The target is a bacterial protein with a cro/C1-type helix-turn-helix domain. Its site is mostly helical, with nonpolar patches bordered by acidic side chains and a positively charged loop near the N-terminus. No binding measurements enter this account; every structure and every effect is a prediction.

Target sequence: MRKLRKFKEVLREDLKNPLEAKAYLEVALENYEEDNDTEAFLMALRDVAEAQGGISKLAQRTHLNRQNLYRALSNRGNPKLDTIGIILHGLGFKLSIQTLNQSNVHANH

Starting antibody Fv: VH: QVQLKESGPGLVAPSQSLSITCTVSGFSVQYSQIHWVRQPPGKGLEWLGVIFFRGRIEYNSALMSRLSINRDNSKSQVFLKLNSLQTDDTAIYYCARSNFSRGRGFHYWGQGTLVTVSA VL: DIQMTQSPASLSASVGETVTITCRASENIENYFAWYQHKQGKSPQLLVYNADTLAEGVPSRFSGSGSGTQFSLKINSLQPEDFGSYYCQHFLTFSITFGGGTKLEIK

This is the structural model for those sequences.
């Protein structure tokens, strides 16, 4: 019998799937729309980066300085928009715009 | 606005099963983490399990042989089933949504539904 | 699994007093920790998350502190609406556990 694994370890396995990672980041953005919590969104980006081999590998793909990338995704980071765009591209995603009529996901109807 | 509401059977006999439905609105159930928690009379809160955005399910290890959690995304519903009921399964049952951040706890709760298991 | 040991189990206090409730985790849970208030007939209400951050709408007389294995909830200048039960909780693993609860009663 194996002991129950830490949430972070299980999450890393799940986020290796790109559809899971996309859904995870979408939920993180929905939460951000509700509470404006930048730290929580940066945590979601870190979680996806860790599933893809970590900050060092992301820095290689994006050609960003490793120390700057680590700082940008830290719990006190405040990356600029161009940095967020570069990070998302390195993770396999891009920014897009939705109208407020479509961005709300409702339980049925 | 985020809302959750439990609907359960009220009174159930021992050895049978209970089924509780959590109906949600104001968010996408398929991208959410929905937890089940119960409180027996005069006792504390007991976590029962969770279903994640991809449908991964985790259970309280003490109850996992009798529990199942399922989800119907098209109806915005999460279901709890507990088999082989005993009288000590009498409790108020809650569904709750955790925020995406792992350190945020259960911010949104349903009103709870009392299930009494009695011969 | 991670045990959450909460103390005291019950506490009597008067309006205007300051009380402290503590919770100990059986292993390091970092700051994956929350406090809830639970009044009879109502749903639990999140008070504090990330160990020290007040949830939206919670009065500033509440404060949380701690990290690792030791956590506290402090309630300054108790008000009549503060009486009820309080629970701690961890989120480090999927086997989520609550503390045993503290019943705060008016004296």

Numbering runs sequentially along the heavy chain (HC) and light chain (LC), and residues without a chain label belong to the target. Each design is built on, and compared with, the template: the best sequence up to that point.

At the outset, HC Phe52 and LC Phe94 lie against Phe7, while HC Tyr31, HC Phe53 and HC Phe100 cover the helix bearing Ala23, Tyr24 and Val27. Heavy-chain arginines pair with Asp14, Glu20, Glu34, Asp37 and Asp47.

## Design 1: HC 100 and 102

With valine in place of HC Phe100 and lysine in place of HC Arg102, predicted binding is about the same. The valine keeps the ring's contacts with Tyr24 and Val27, and its backbone hydrogen-bonds to Asn31. The lysine leaves Phe7 and Asp47 to form salt bridges with Asp35 and Asp37. Gains and losses may cancel, and the template stays.

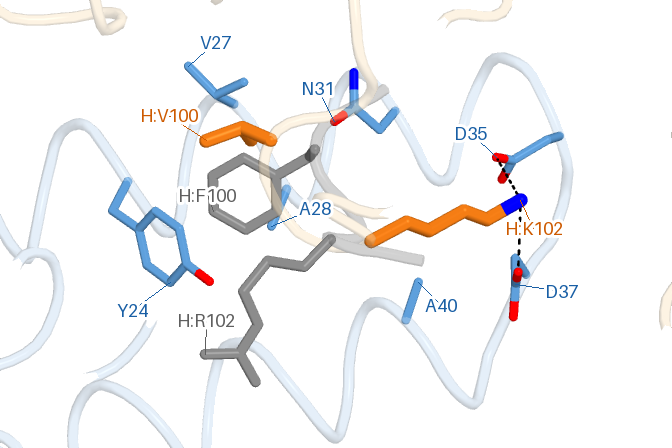
Valine for HC Phe100 and lysine for HC Arg102 near Tyr24, Val27, Asn31, Asp35 and Asp37, with old side chains gray, new ones orange and target residues blue. These views use one predicted model apiece and draw its polar contacts as dashes; some don't hold up in repeat predictions, and the text doesn't count them.

## Design 2: HC 54 and LC 93

Isoleucine in place of HC Arg54, with glutamine in place of LC Thr93, is inferior by the score. The arginine formed a salt bridge with Glu20, which isoleucine cannot do, and the threonine rested against Lys6. The new complex cannot be modelled reliably, so its contacts offer no explanation.

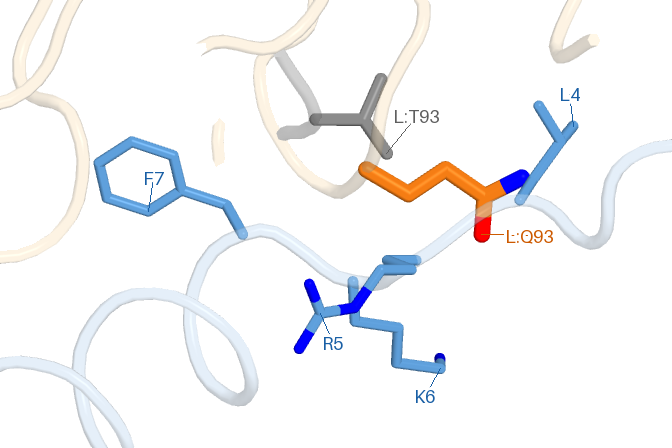
Glutamine for LC Thr93, with Leu4, Arg5, Lys6 and Phe7.

## Design 3: HC 28 and 99

This design has tyrosine in place of HC Ser28 and proline in place of HC Asn99, and is predicted to bind more weakly. The serine had no consistent partner, and the asparagine only grazed Asn31 and Asp35. Proline might distort the CDR-H3 loop, but the binder's placement is too uncertain to tell.

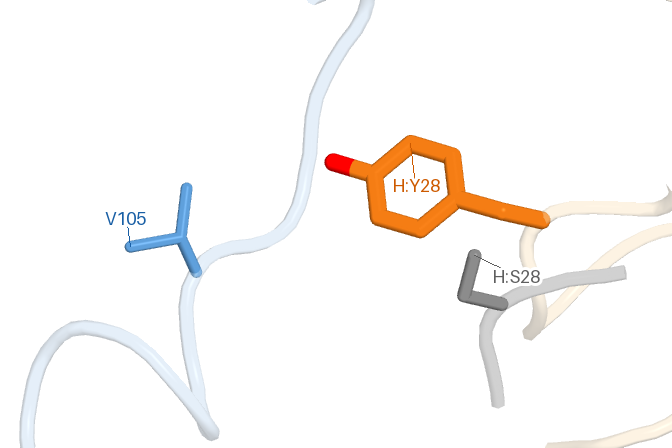
Tyrosine for HC Ser28, with Val105.

## Design 4: HC 100 and LC 94

Valine in place of both HC Phe100 and LC Phe94 gives stronger predicted binding. HC Val100 retains Tyr24 and Val27, adds Ala28 and makes a backbone hydrogen bond to Asn31, while HC Arg97 loses its own bond to that residue. LC Val94 gives up Phe7, keeps Val10 and forms a main-chain hydrogen bond with Arg5.

Smaller side chains may let both loops approach closely enough for their backbones to bond, though neither mutation is tested alone. Both enter the template.

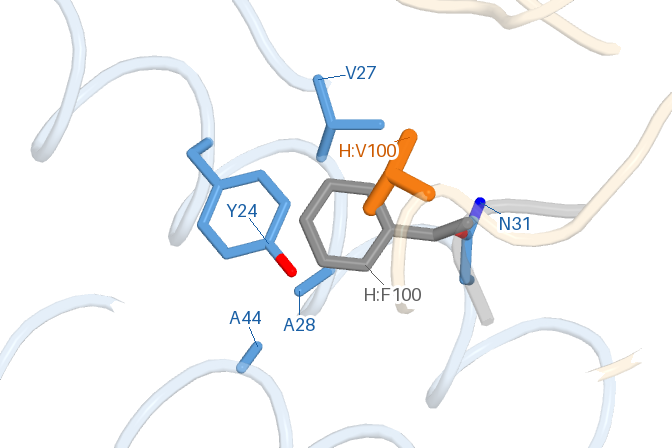
Valine for HC Phe100, with Tyr24, Val27, Ala28 and Asn31.

## Design 5: HC 31

Serine in place of HC Tyr31 is superior by the score. Like the tyrosine, it touches Val27, but its backbone also hydrogen-bonds to the target's Asn31. Removing the ring plausibly lets CDR-H1 settle against the helix. Although HC Arg54 loses some packing against Glu20, the serine is carried forward.

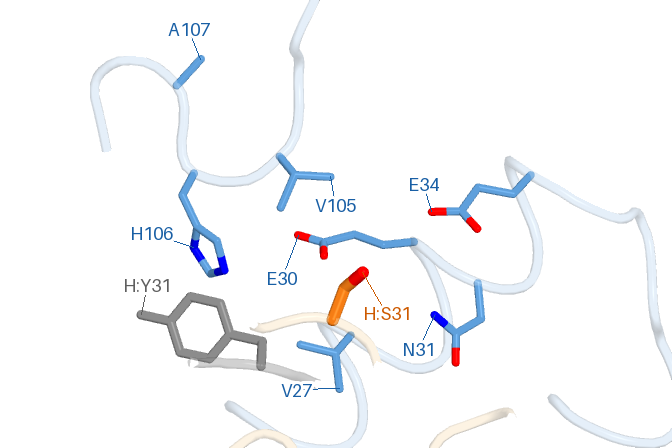
Serine for HC Tyr31, with Val27, Glu30, Asn31 and Glu34.

## Design 6: HC 103

Predicted binding is weaker with isoleucine in place of HC Gly103. The glycine only brushed Met43. The isoleucine reaches Phe7, but HC Arg102 loses that contact, HC Ser101 shifts from Met43 to Tyr24 and Ala44, and HC Glu58 pairs with Arg5. The rearrangement suggests that the loop relies on glycine's small size or flexibility.

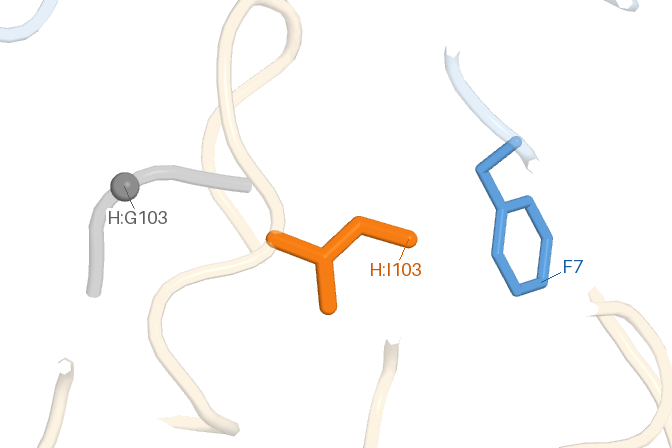
Isoleucine for HC Gly103 beside Phe7, with the old binder laid onto the new pose.

## Design 7: HC 28 and 54

Asparagine in place of HC Ser28, together with leucine in place of HC Arg54, is predicted to bind more weakly. Neither residue at HC 28 engages the target consistently. The leucine lies against Glu20 but lacks the arginine's salt bridge and its contact with Ala23, which makes HC 54 the likelier source of the loss.

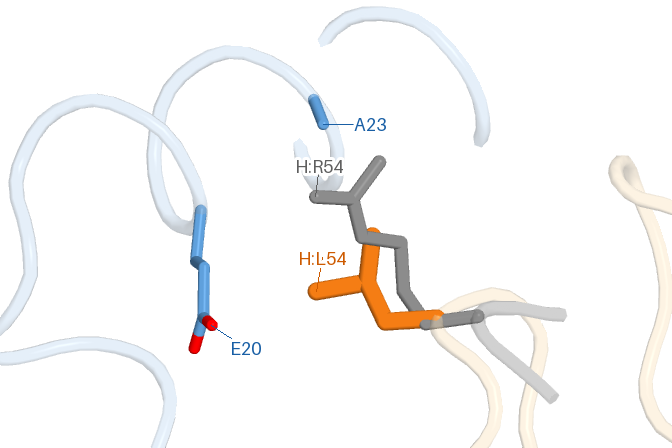
Leucine for HC Arg54, with Glu20 and Ala23.

## Design 8: HC 54

Threonine in place of HC Arg54 is inferior by the score. It touches Glu20 and hydrogen-bonds to Asp14, but the salt bridge is gone; HC Phe53 also loses Val27, and HC Ser101 loses Met43. This single mutation supports the inference that the acidic patch prefers a long, positive side chain to a neutral one.

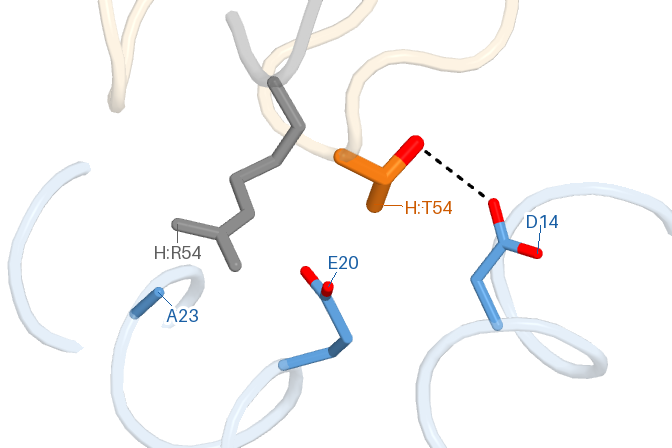
Threonine for HC Arg54, with Asp14, Glu20 and Ala23.

## Design 9: LC 93 and 94

Glutamate in place of LC Thr93 and threonine in place of LC Val94 weaken predicted binding. Glutamate might seem suited to Arg5 and Lys6, yet it only skims that loop, whereas LC Thr93 sat against Leu4 and Arg5. The new LC Thr94 keeps Val10 and still bonds to the Arg5 backbone, but loses the Phe7 contact that the valine makes in the current template.

HC Arg102 also comes close to Arg46, a like charge. Poorer packing or repulsion could each contribute.

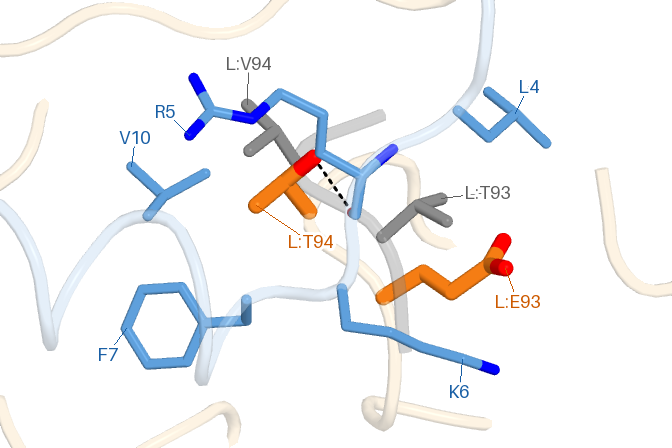
Glutamate for LC Thr93 and threonine for LC Val94, with Leu4, Arg5, Lys6, Phe7 and Val10.

## Design 10: HC 102

Tyrosine in place of HC Arg102 leaves predicted binding essentially unchanged. Both residues lie against Phe7, and the tyrosine adds a backbone hydrogen bond to Lys8. HC Val50 gains contact with Phe7, while HC Ser101 loses Met43. Positive charge appears dispensable here, but the template keeps its arginine.

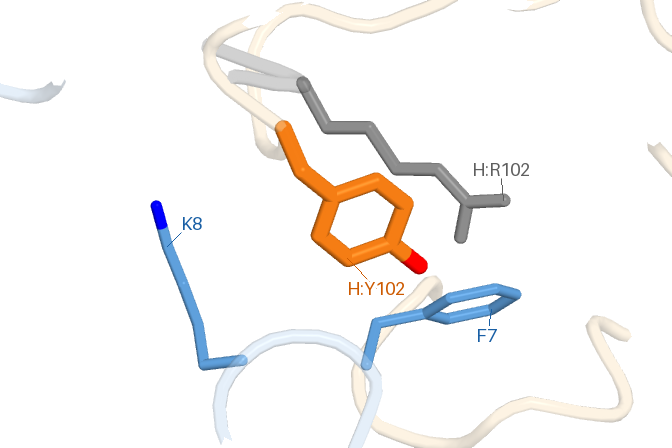
Tyrosine for HC Arg102, with Phe7 and Lys8.

## Design 11: HC 53 and LC 92

With isoleucine in place of HC Phe53 and tryptophan in place of LC Leu92, the design is inferior by the score. The isoleucine keeps Ala23 and Tyr24 but misses Val27. The tryptophan reproduces the leucine's contact with Lys6 and its main-chain bond to Phe7, so the extra bulk finds no new partner. The costs of the two mutations cannot be separated.

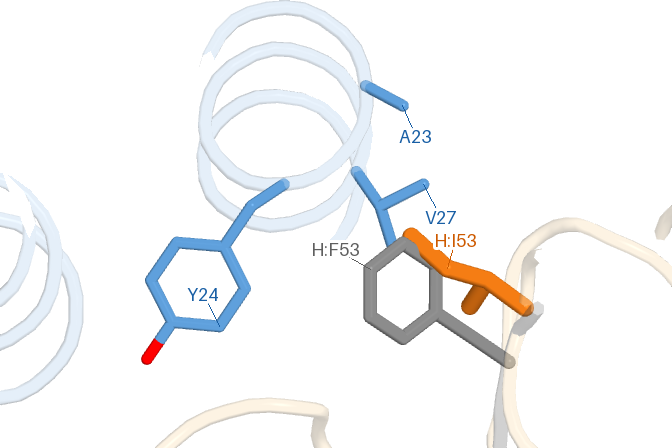
Isoleucine for HC Phe53, with Ala23, Tyr24 and Val27.

## Design 12: HC 104 and LC 93

Predicted binding is weaker when histidine stands in place of HC Arg104 and methionine in place of LC Thr93. The shorter, mostly neutral histidine touches Ala40 and forfeits the salt bridges to Asp35 and Asp37. The methionine exchanges Leu4 and Arg5 for Lys6. A new hydrogen bond from LC Tyr49 to Asp37 apparently does not make up for these changes.

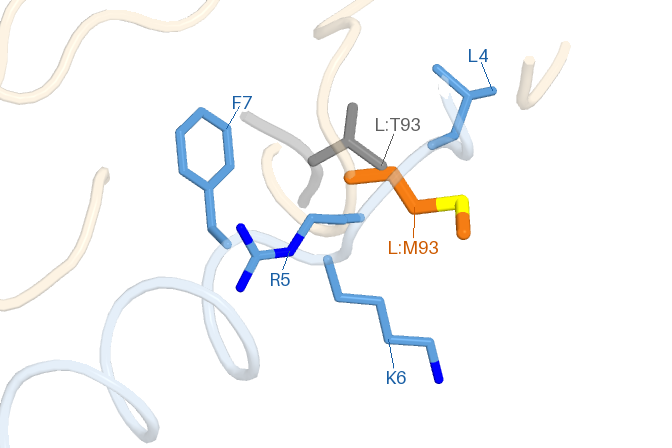
Methionine for LC Thr93, with Leu4, Arg5, Lys6 and Phe7.

## Design 13: HC 53

Isoleucine in place of HC Phe53, now alone, is predicted to bind more weakly. The ring spanned Ala23, Tyr24 and Val27, whereas the isoleucine touches only Val27, and neighbouring HC Arg54 loses Ala23. Both side chains are hydrophobic, so the difference probably lies in size and shape.

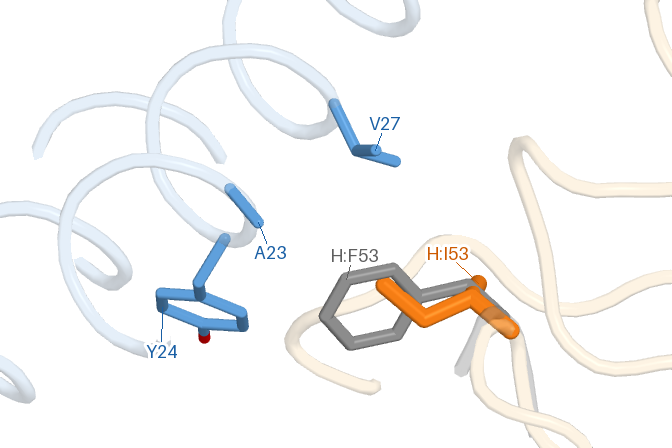
Isoleucine for HC Phe53, with Ala23, Tyr24 and Val27.

## Design 14: HC 30 and 53

Alanine in place of HC Gln30, combined with isoleucine in place of HC Phe53, is inferior by the score. The glutamine's faint contact with Val27 disappears, as does the backbone bond from HC Ser31 to Asn31. This time the isoleucine reaches Ala23, Tyr24 and Val27. Its partners vary between designs, so the ring's advantage may lie in a snugger fit rather than in any one contact.

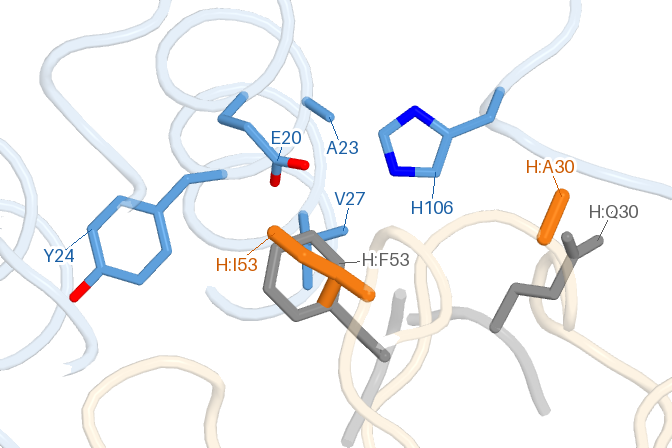
Alanine for HC Gln30 and isoleucine for HC Phe53, with Glu20, Ala23, Tyr24 and Val27.

## Design 15: HC 28 and 102

Alanine in place of HC Ser28 and lysine in place of HC Arg102 make predicted binding far weaker. HC 28 still has no regular partner, and the lysine moves from Phe7 to Met43. The hold on the helix also loosens: HC Ser31 loses its bond to Asn31, HC Phe53 loses Val27 and HC Val100 loses Ala28. Since the lysine was tolerated alongside another mutation in design 1, it cannot simply take the blame.

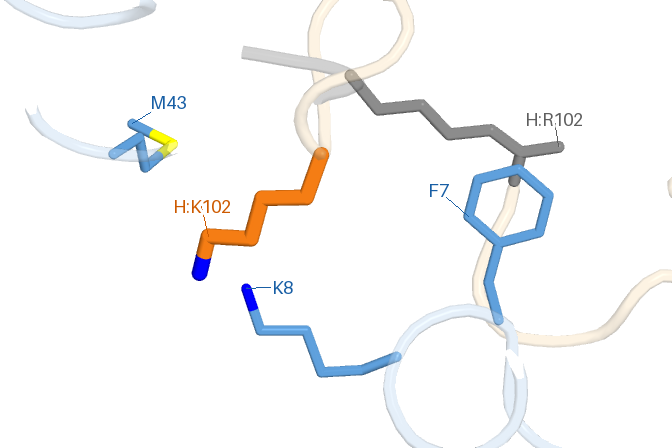
Lysine for HC Arg102, with Phe7, Lys8 and Met43.

## Design 16: HC 33 and 102

Histidine in place of HC Gln33, with methionine in place of HC Arg102, is predicted to bind more tightly. The histidine drops the glutamine's contact with Phe7, while the methionine preserves the arginine's. HC Val50 now meets Phe7, HC Ser101 meets Ala44 and LC Tyr32 meets Lys8.

A flexible, uncharged side chain may suit an aromatic ring flanked by lysines, but the gain belongs to the pair of mutations. This design becomes the template.

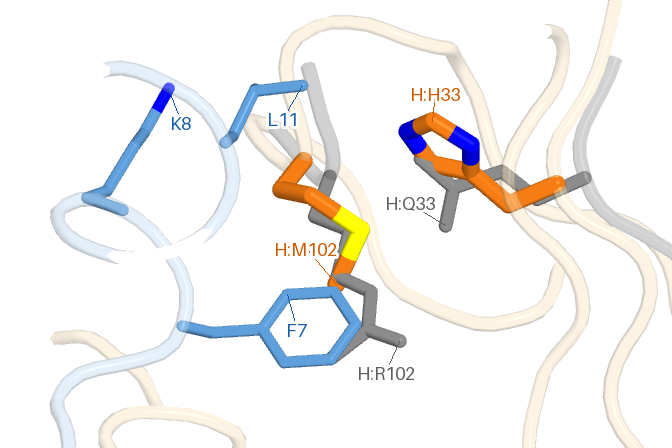
Histidine for HC Gln33 and methionine for HC Arg102, with Phe7, Lys8 and Leu11.

## Design 17: HC 33 and 97

Phenylalanine in place of HC His33 and proline in place of HC Arg97 yield weaker predicted binding. The phenylalanine, at a position that had no stable contact, just reaches Leu11. The proline abandons the salt bridge to Glu34 and may reshape the base of CDR-H3. Consistent with that, HC Ser101 shifts from Ala44 to Ala40, and LC Tyr49 loses a hydrogen bond to Asp37.

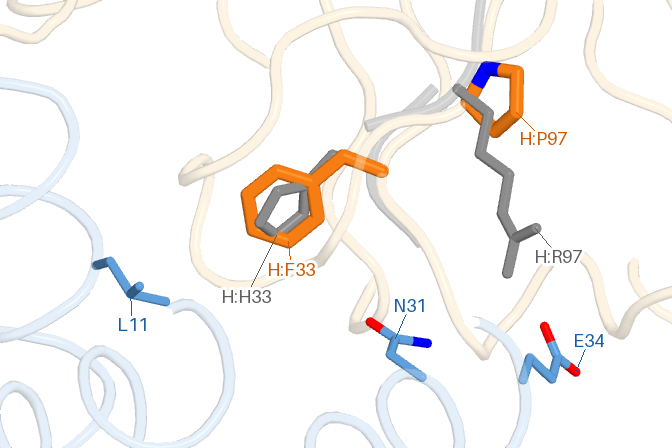
Phenylalanine for HC His33 and proline for HC Arg97, with Leu11, Asn31 and Glu34.

## The resulting antibody

Design 16 is the best overall. It is far superior to the starting antibody by the score, and its interface is modelled with confidence. It carries the mutations to HC Ser31, HC His33, HC Val100, HC Met102 and LC Val94.

Final sequence: VH: QVQLKESGPGLVAPSQSLSITCTVSGFSVQSSHIHWVRQPPGKGLEWLGVIFFRGRIEYNSALMSRLSINRDNSKSQVFLKLNSLQTDDTAIYYCARSNVSMGRGFHYWGQGTLVTVSA VL: DIQMTQSPASLSASVGETVTITCRASENIENYFAWYQHKQGKSPQLLVYNADTLAEGVPSRFSGSGSGTQFSLKINSLQPEDFGSYYCQHFLTVSITFGGGTKLEIK

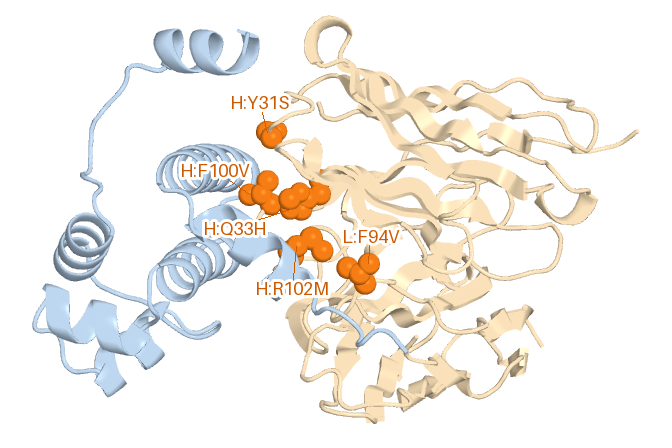
The final complex, with the target pale blue, the binder pale orange and side chains that differ from the start as orange spheres.

## What the target asks of a binder

The predictions favor nonpolar cover for Phe7, supplied by HC Val50, HC Phe52, HC Met102 and LC Val94, and an aromatic ring at HC 53 over Ala23, Tyr24 and Val27. They favor compact residues where the binder's backbone can form hydrogen bonds: HC Ser31 and HC Val100 with Asn31, and LC Val94 with Arg5. Beside the latter, LC Thr93 fits against the N-terminal loop and LC Leu92 bonds to the Phe7 backbone.

Around these contacts, the models favor arginines facing acids: HC 54 with Glu20, HC 97 with Glu34, and HC 104 with Asp35 and Asp37. The evidence is most direct at HC 54, and the pairing of HC Arg56 with Asp14 is present but untested.

The predictions argue against neutralizing those arginines, replacing HC Phe53 with isoleucine or HC Gly103 with a bulky residue. Prolines in CDR-H3 and longer side chains at LC 93 also appear only in inferior designs, though always alongside another mutation.